Scientist: The target is a TfoX/Sxy family protein from an unclassified Mesorhizobium, and the binder is a three-helix miniprotein of 66 residues.

Target: MVERLRAALGQRAFTEQKMFGGTCFMLNGNMLIGTSKRGLLVRVGKAAHETAAARPHARPMEMGGRAMEGYVHVAPEGTATEADLDSWLDLALAFVETLPPKSKPAKVAKKRM

Starting binder: MSKLLKELKKLIKEAKQGKNPPEARRKLQRLQDKAIDEMRNPKEFAKFVFAVWDFEDIMEEIEKKQ

A model of the two together, with the target as the first chain:
């Protein structure tokens, strides 16, 4: 999954942060997508939340049975094809690219490879 | 927020011992309730989510052996 996301993001100003149990991709310092064995944590924003959570193999990201508005959990089956992954990445980018950049952590991704 | 993640990491260590799975899950529920009420930073939220998923992987392994 990490390699697939790197390829799909290409020359965008993204960074990766290794976390407990997964990897978080940041775009211009803003959280974009996290990946783990349980699938994707996709930041779609409040406006897209309801429609994104209704997509196949997706559900609201929940904490203690309560939904975290603006986040969806995509099961591994929901990214089985490159087209499925690209669709989720495009949805996350559509939101995160509207956010102001966070100036300090932005680095060219090739330095992390 | 780092307090909740530290508490969750302690809970993960306890859960690996396999002593009382229902109690471990109740402790997780309380931490999750606090996290959803207190979390404001998306990056810290992602850290907590991944630690919860690691806890679930550990508990599934333990419960499969029972």
């Amino acid at each position: 999954m990490v390699e697939r996301l790197r390829a799909a993001l290409g020359q965008r100003a993204f960074t990766e942060q290794k976390m407990f149990g997964g990897t978080c991709f940041m775009l211009n310092g803003n959280m974009l997508i996290g990946t783990s064995k349980r699938g994707l944590l996709v930041r779609v924003g409040k406006a897209a939340h309801e429609t994104a959570a209704a997509r196949p193999h997706a559900r609201p990201m929940e904490m203690g049975g309560r939904a975290m508005e603006g986040y969806v959990h995509v099961a591994p089956e929901g990214t089985a094809t490159e087209a499925d992954l690209d669709s989720w990445l495009d949805l996350a980018l559509a939101f995160v690219e509207t956010l102001p950049p966070k100036s300090k952590p932005a680095k060219v991704a090739k330095k992390r490879m | 927020m780092s307090k909740l993640l530290k508490e969750l990491k302690k809970l993960i260590k306890e859960a690996k011992q396999g002593k009382n799975p229902p109690e471990a899950r109740r402790k997780l529920q309380r931490l999750q309730d606090k996290a959803i009420d207190e979390m404001r930073n998306p990056k810290e939220f992602a850290k907590f989510v991944f630690a919860v998923w690691d806890f679930e992987d550990i508990m599934e392994e333990i419960e499969k052996k029972q």

What is the site like?

Colleague: It is a methionine-rich stretch of strands, bordered by loops carrying the target's F20, R38 and M63. The binder lays helix 3 across it, flanked by helices 1 and 2. All structures and outcomes here are computed predictions, plausible but not measured.

Scientist: With that binder as the template, what about Q32E, where helix 2 rests against the target's M63 and G64?

Colleague: It is predicted to be harmless. The similarly sized glutamate keeps both contacts and hydrogen-bonds to G64's backbone, without benefit. The template stays.

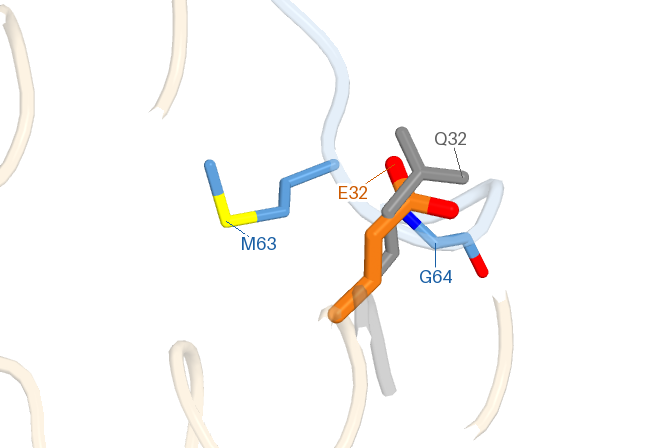
Q32E beside target M63 and G64, with the old side chain gray, the new one orange and target residues blue. Throughout, dashed lines are the polar contacts of just the one model drawn; a bond that most other predictions lack is treated as absent in the text.

Scientist: And Q32W+F50L+E56M? On helix 3, F50 covers target M19, G21, G22 and G34, while E56 grazes target R38.

Colleague: Together they come out harmless, leaving the template unchanged. The binder shifts: W32 meets target M63, M68 and Y71, L50 meets M19 and C24, and M56 reaches M61 through M63. New packing may offset the lost ring.

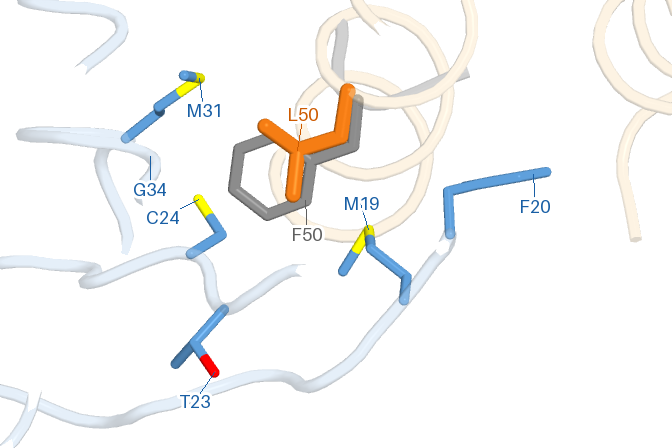
F50L near target M19, C24 and G34, with the old binder overlaid on the new pose.

Scientist: What about W53F+D57Y? In helix 3, W53 lies against target S36, R38, M61 and H73, and D57 forms a salt bridge with R38.

Colleague: This pair is predicted to be very harmful. No reliable pose emerges, so contacts cannot explain why.

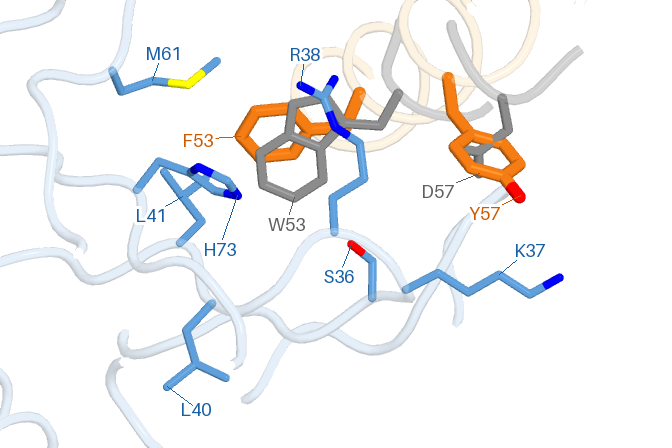
W53F+D57Y among target S36, R38, M61 and H73.

Scientist: And A51G, removing a helix 3 methyl group that touches target F20?

Colleague: It is predicted to be helpful and becomes the template. G51 hardly reaches F20, but the binder's L8 now does, and its M1 and L5 meet target M19, though helix 3 loses some contacts. The vacated space may let helix 1 settle closer.

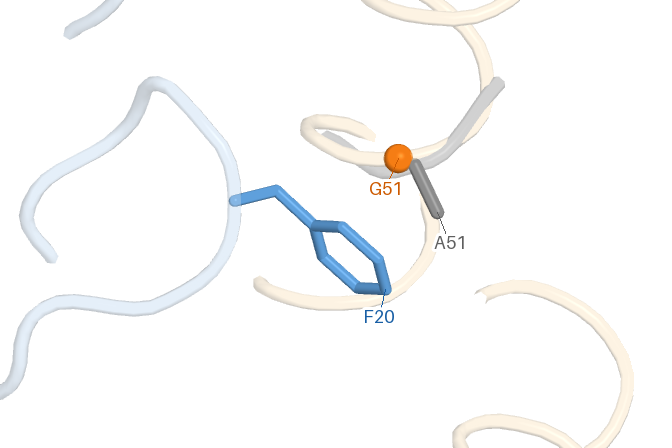
A51G beside target F20.

Scientist: How does F50M+W53F fare? F50 now touches target F20, G22, T23, C24 and G34, and W53's neighbors are unchanged.

Colleague: The prediction is very harmful. M50 loses the target's F20 and G34, and F53 loses its S36. Both probably fill their sites less well, though this variant cannot divide the blame.

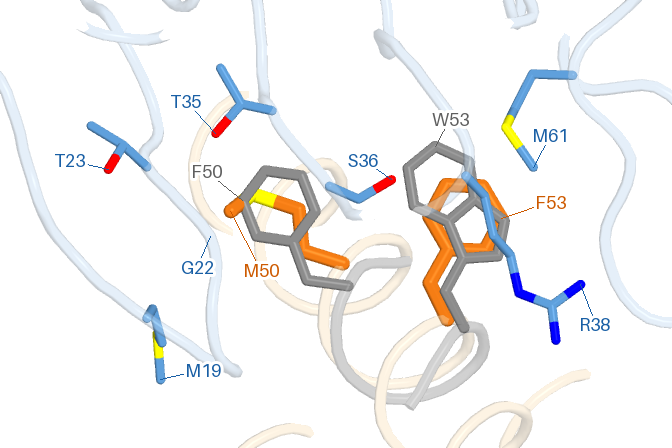
F50M+W53F near target G22, T23, S36, R38 and M61.

Scientist: And W53F alone, changing the ring beside target S36, R38, M61 and H73?

Colleague: That is predicted to be harmful. F53 keeps only R38 and M61 of those partners, suggesting the smaller ring leaves this pocket underfilled.

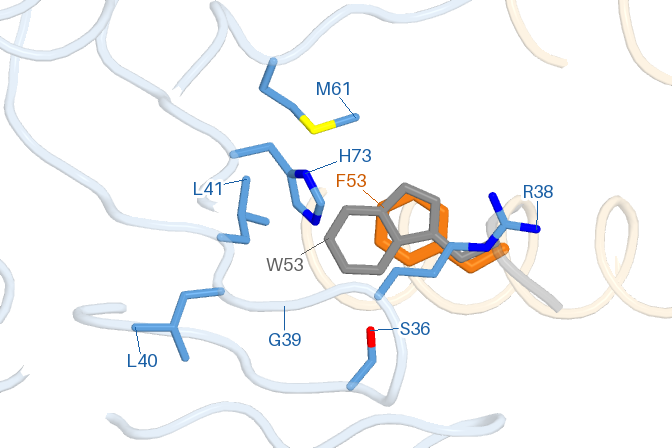
W53F with target S36, R38, M61 and H73.

Scientist: What about I36V+V49F? Helix 2's I36 touches target M63, R66 and M68, and helix 3's V49 touches target L41 and M61.

Colleague: It comes out very harmful. V36 keeps its partners, F49 trades target L41 for M63, and the binder's F45 loses target Y71. Crowding by the new ring is plausible, but neither mutation is isolated.

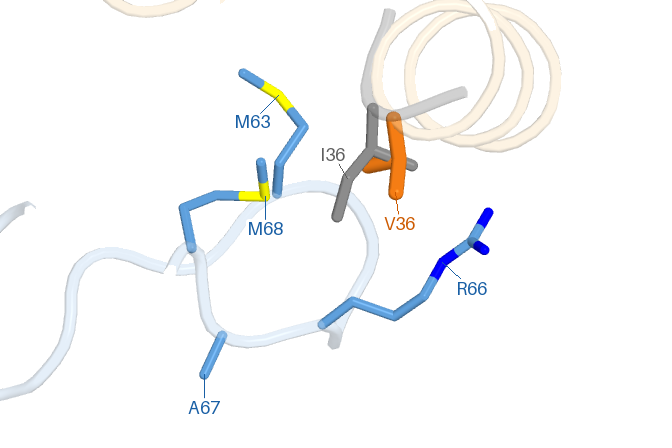
I36V beside target M63, R66 and M68.

Scientist: And L5P, where helix 1 leans on target M19?

Colleague: Proline is predicted to be harmful. It only brushes target F20, and the binder's M1 and L8 lose their holds on M19 and F20. Lacking a backbone amide hydrogen, proline probably disturbs the helix.

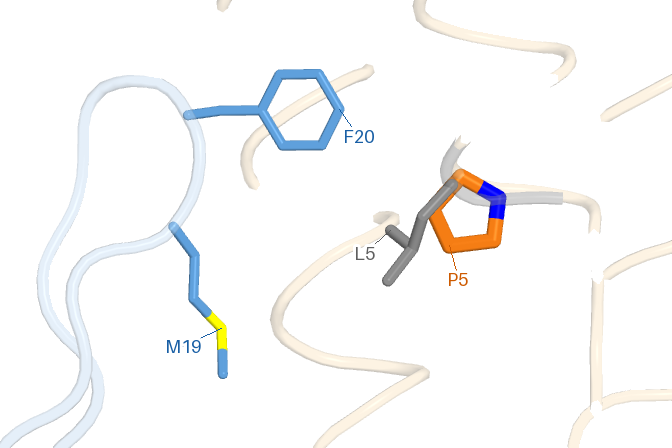
L5P near target M19 and F20.

Scientist: What happens with D33K+K43E+D54M? Helix 2's D33 grazes target G64 and R66. On helix 3, K43 touches target Q17 and M26, while D54 touches target F20 and hydrogen-bonds to G21's backbone.

Colleague: This variant is predicted to be helpful and takes over as the template. E43 keeps M26 and forms a salt bridge with target K102, M54 lies against F20, and K33 has no lasting partner. Charge pairing and a greasier neighbor for F20 may both contribute.

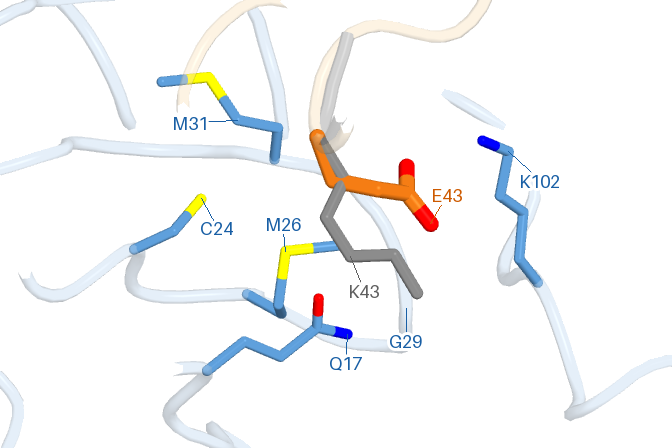
K43E among target Q17, M26 and K102.

Scientist: And L5D+P42S? L5 touches target M19, and P42, early in helix 3, touches target M31 and R43.

Colleague: The pair looks harmful. D5 has no stable contact, and S42 only skims target R43 and Y71. Both polar replacements probably sacrifice useful hydrophobic packing.

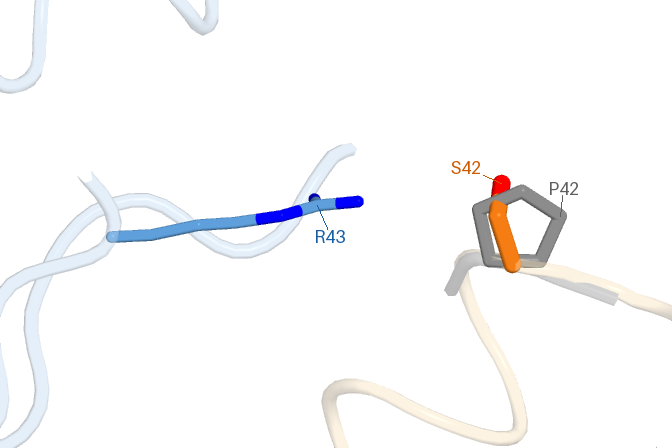
P42S beside target R43, with the old binder overlaid on the new pose.

Scientist: How about E43D+F45Q+W53Y? E43 pairs with target K102, helix 3's F45 sits among target L41, M63, M68 and Y71, and W53 occupies its usual pocket.

Colleague: The combination is predicted to be very harmful. D43 touches K102 without the salt bridge, and Q45 disengages, although Y53 gains hydrogen bonds to target S36 and nearby backbone. Those bonds apparently cannot repay the losses.

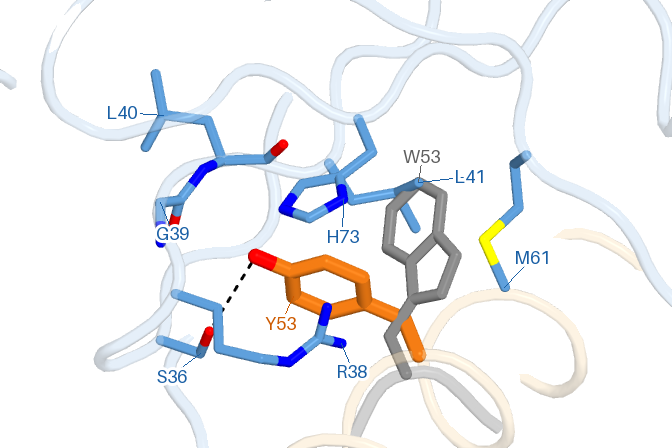
W53Y near target S36, R38, G39 and L40, with the old binder overlaid on the new pose.

Scientist: And F45N+F50Y+E60K? F45 has those same partners, F50 covers target G22 through C24 and G34, and helix 3's E60 pairs with target R38.

Colleague: Very harmful, by prediction. N45 keeps only target M63 and M68, and K60 loses the salt bridge, while Y50 hydrogen-bonds to the backbone of target G34 and T35. Thinner hydrophobic packing and a positive charge near R38 could each hurt.

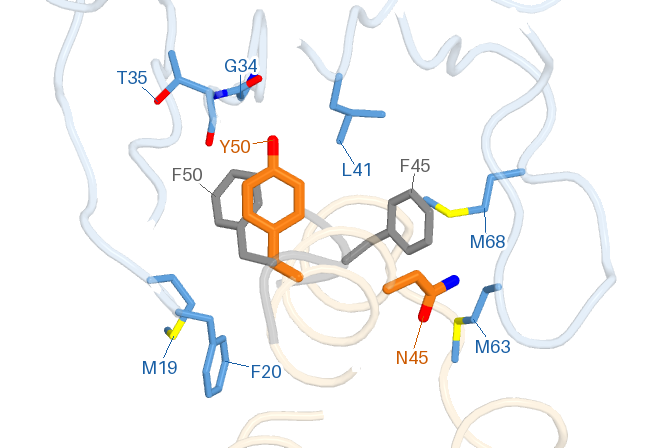
F45N+F50Y among target G34, T35, L41, M63 and M68.

Scientist: What about M1F+A35Q+D57N? The terminal M1 touches target M19, helix 2's A35 touches target M63, and D57 pairs with target R38.

Colleague: These are predicted to be harmful together. F1 spans target M19 and F20, Q35 scarcely reaches M63, and N57 exchanges the salt bridge for packing on R38 and a hydrogen bond to target S36. The binder's L5 and I36 also lose contacts, so the cost may be distributed.

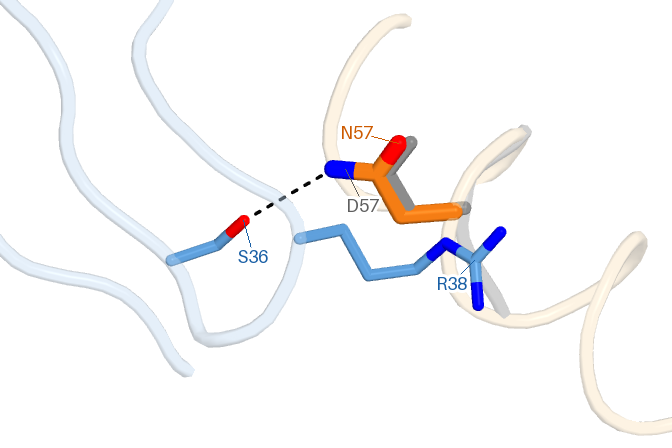
D57N beside target S36 and R38, with the old binder overlaid on the new pose.

Scientist: And F50M alone, replacing the ring over target G22, T23, C24 and G34?

Colleague: It comes out very harmful. M50 keeps C24 and G34 and reaches target L41, but leaves G22 and T23. Glycines expose flat backbone, which a ring probably covers better than a flexible chain. Leucine passes here earlier, but with other mutations and a shifted pose.

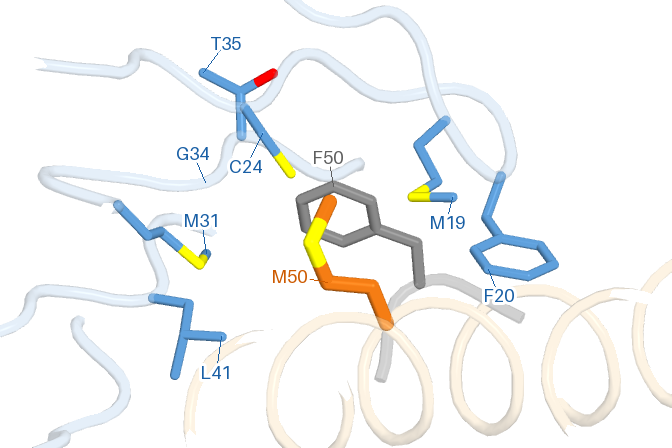
F50M near target C24, G34 and L41.

Scientist: What does W53F do on this template, where W53 still touches target S36, R38, M61 and H73?

Colleague: Here it is predicted to be very harmful. F53 loses S36, and the binder's A46 and F50 lose target C24, suggesting the smaller ring unsettles packing along helix 3.

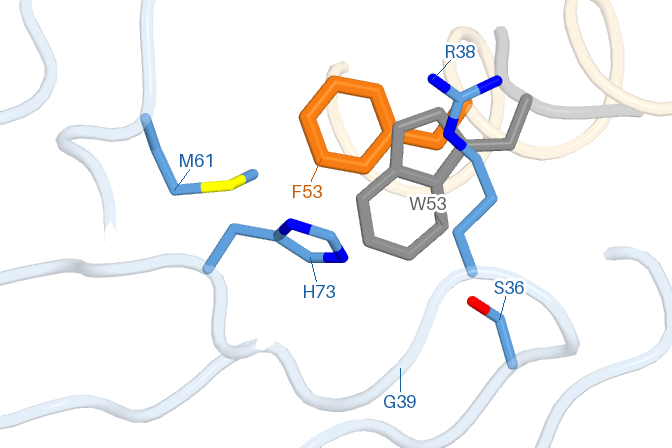
W53F among target S36, R38, M61 and H73.

Scientist: And W53F+D57A, changing both that ring and the aspartate paired with target R38?

Colleague: This pair is predicted to be helpful and becomes the template. F53 leaves R38 for target L40 and L41 while keeping S36, M61 and H73, and A57 rests against R38. Helix 1 loses some contacts. Since W53F alone hurts, D57A makes the difference in this pairing, perhaps by letting the ring seat deeper, which bulky Y57 might prevent. Its effect alone is unknown.

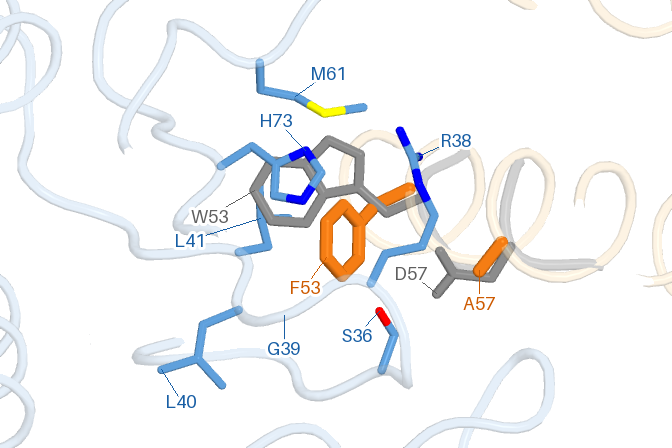
W53F+D57A near target R38, L40, L41 and H73, with the old binder overlaid on the new pose.

Scientist: Which design is best overall?

Colleague: The one carrying D33K+K43E+A51G+W53F+D54M+D57A, predicted to be far better than the start, with a confidently modelled interface.

Its sequence: MSKLLKELKKLIKEAKQGKNPPEARRKLQRLQKKAIDEMRNPEEFAKFVFGVFMFEAIMEEIEKKQ

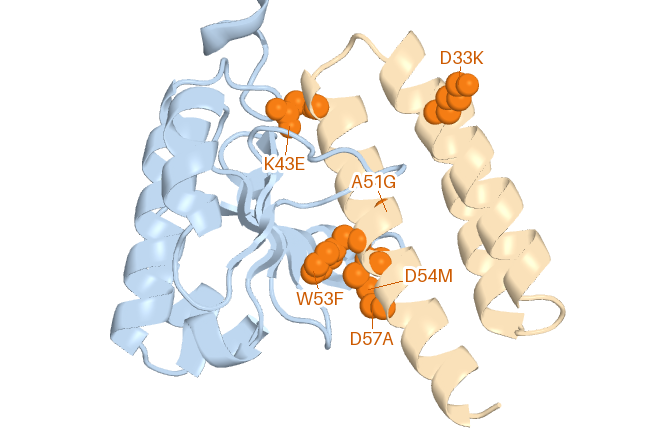
The final complex, with the target pale blue, the binder pale orange and side chains that differ from the start as orange spheres.

Scientist: So what does this target want from a binder?

Colleague: The predictions favor a hydrophobic face on helix 3: F45 against target M63, M68 and Y71, compact V49 against target L41, and F50 over target G22 and G34. Position 53 suits tryptophan alongside D57 or, better, phenylalanine alongside A57. Near target F20, glycine is favored at 51, and M54 belongs to a helpful combination. Helix 2's Q32 and I36 cover the target's M63 loop, while acidic E43, E60 and E61 finish paired with target R43, R38 and K37, respectively.

They disfavor methionine at 50, proline at 5 and W53F on its own. Polar residues at 45 and a bulky ring at 49 also look risky, though that evidence comes only from combined mutations.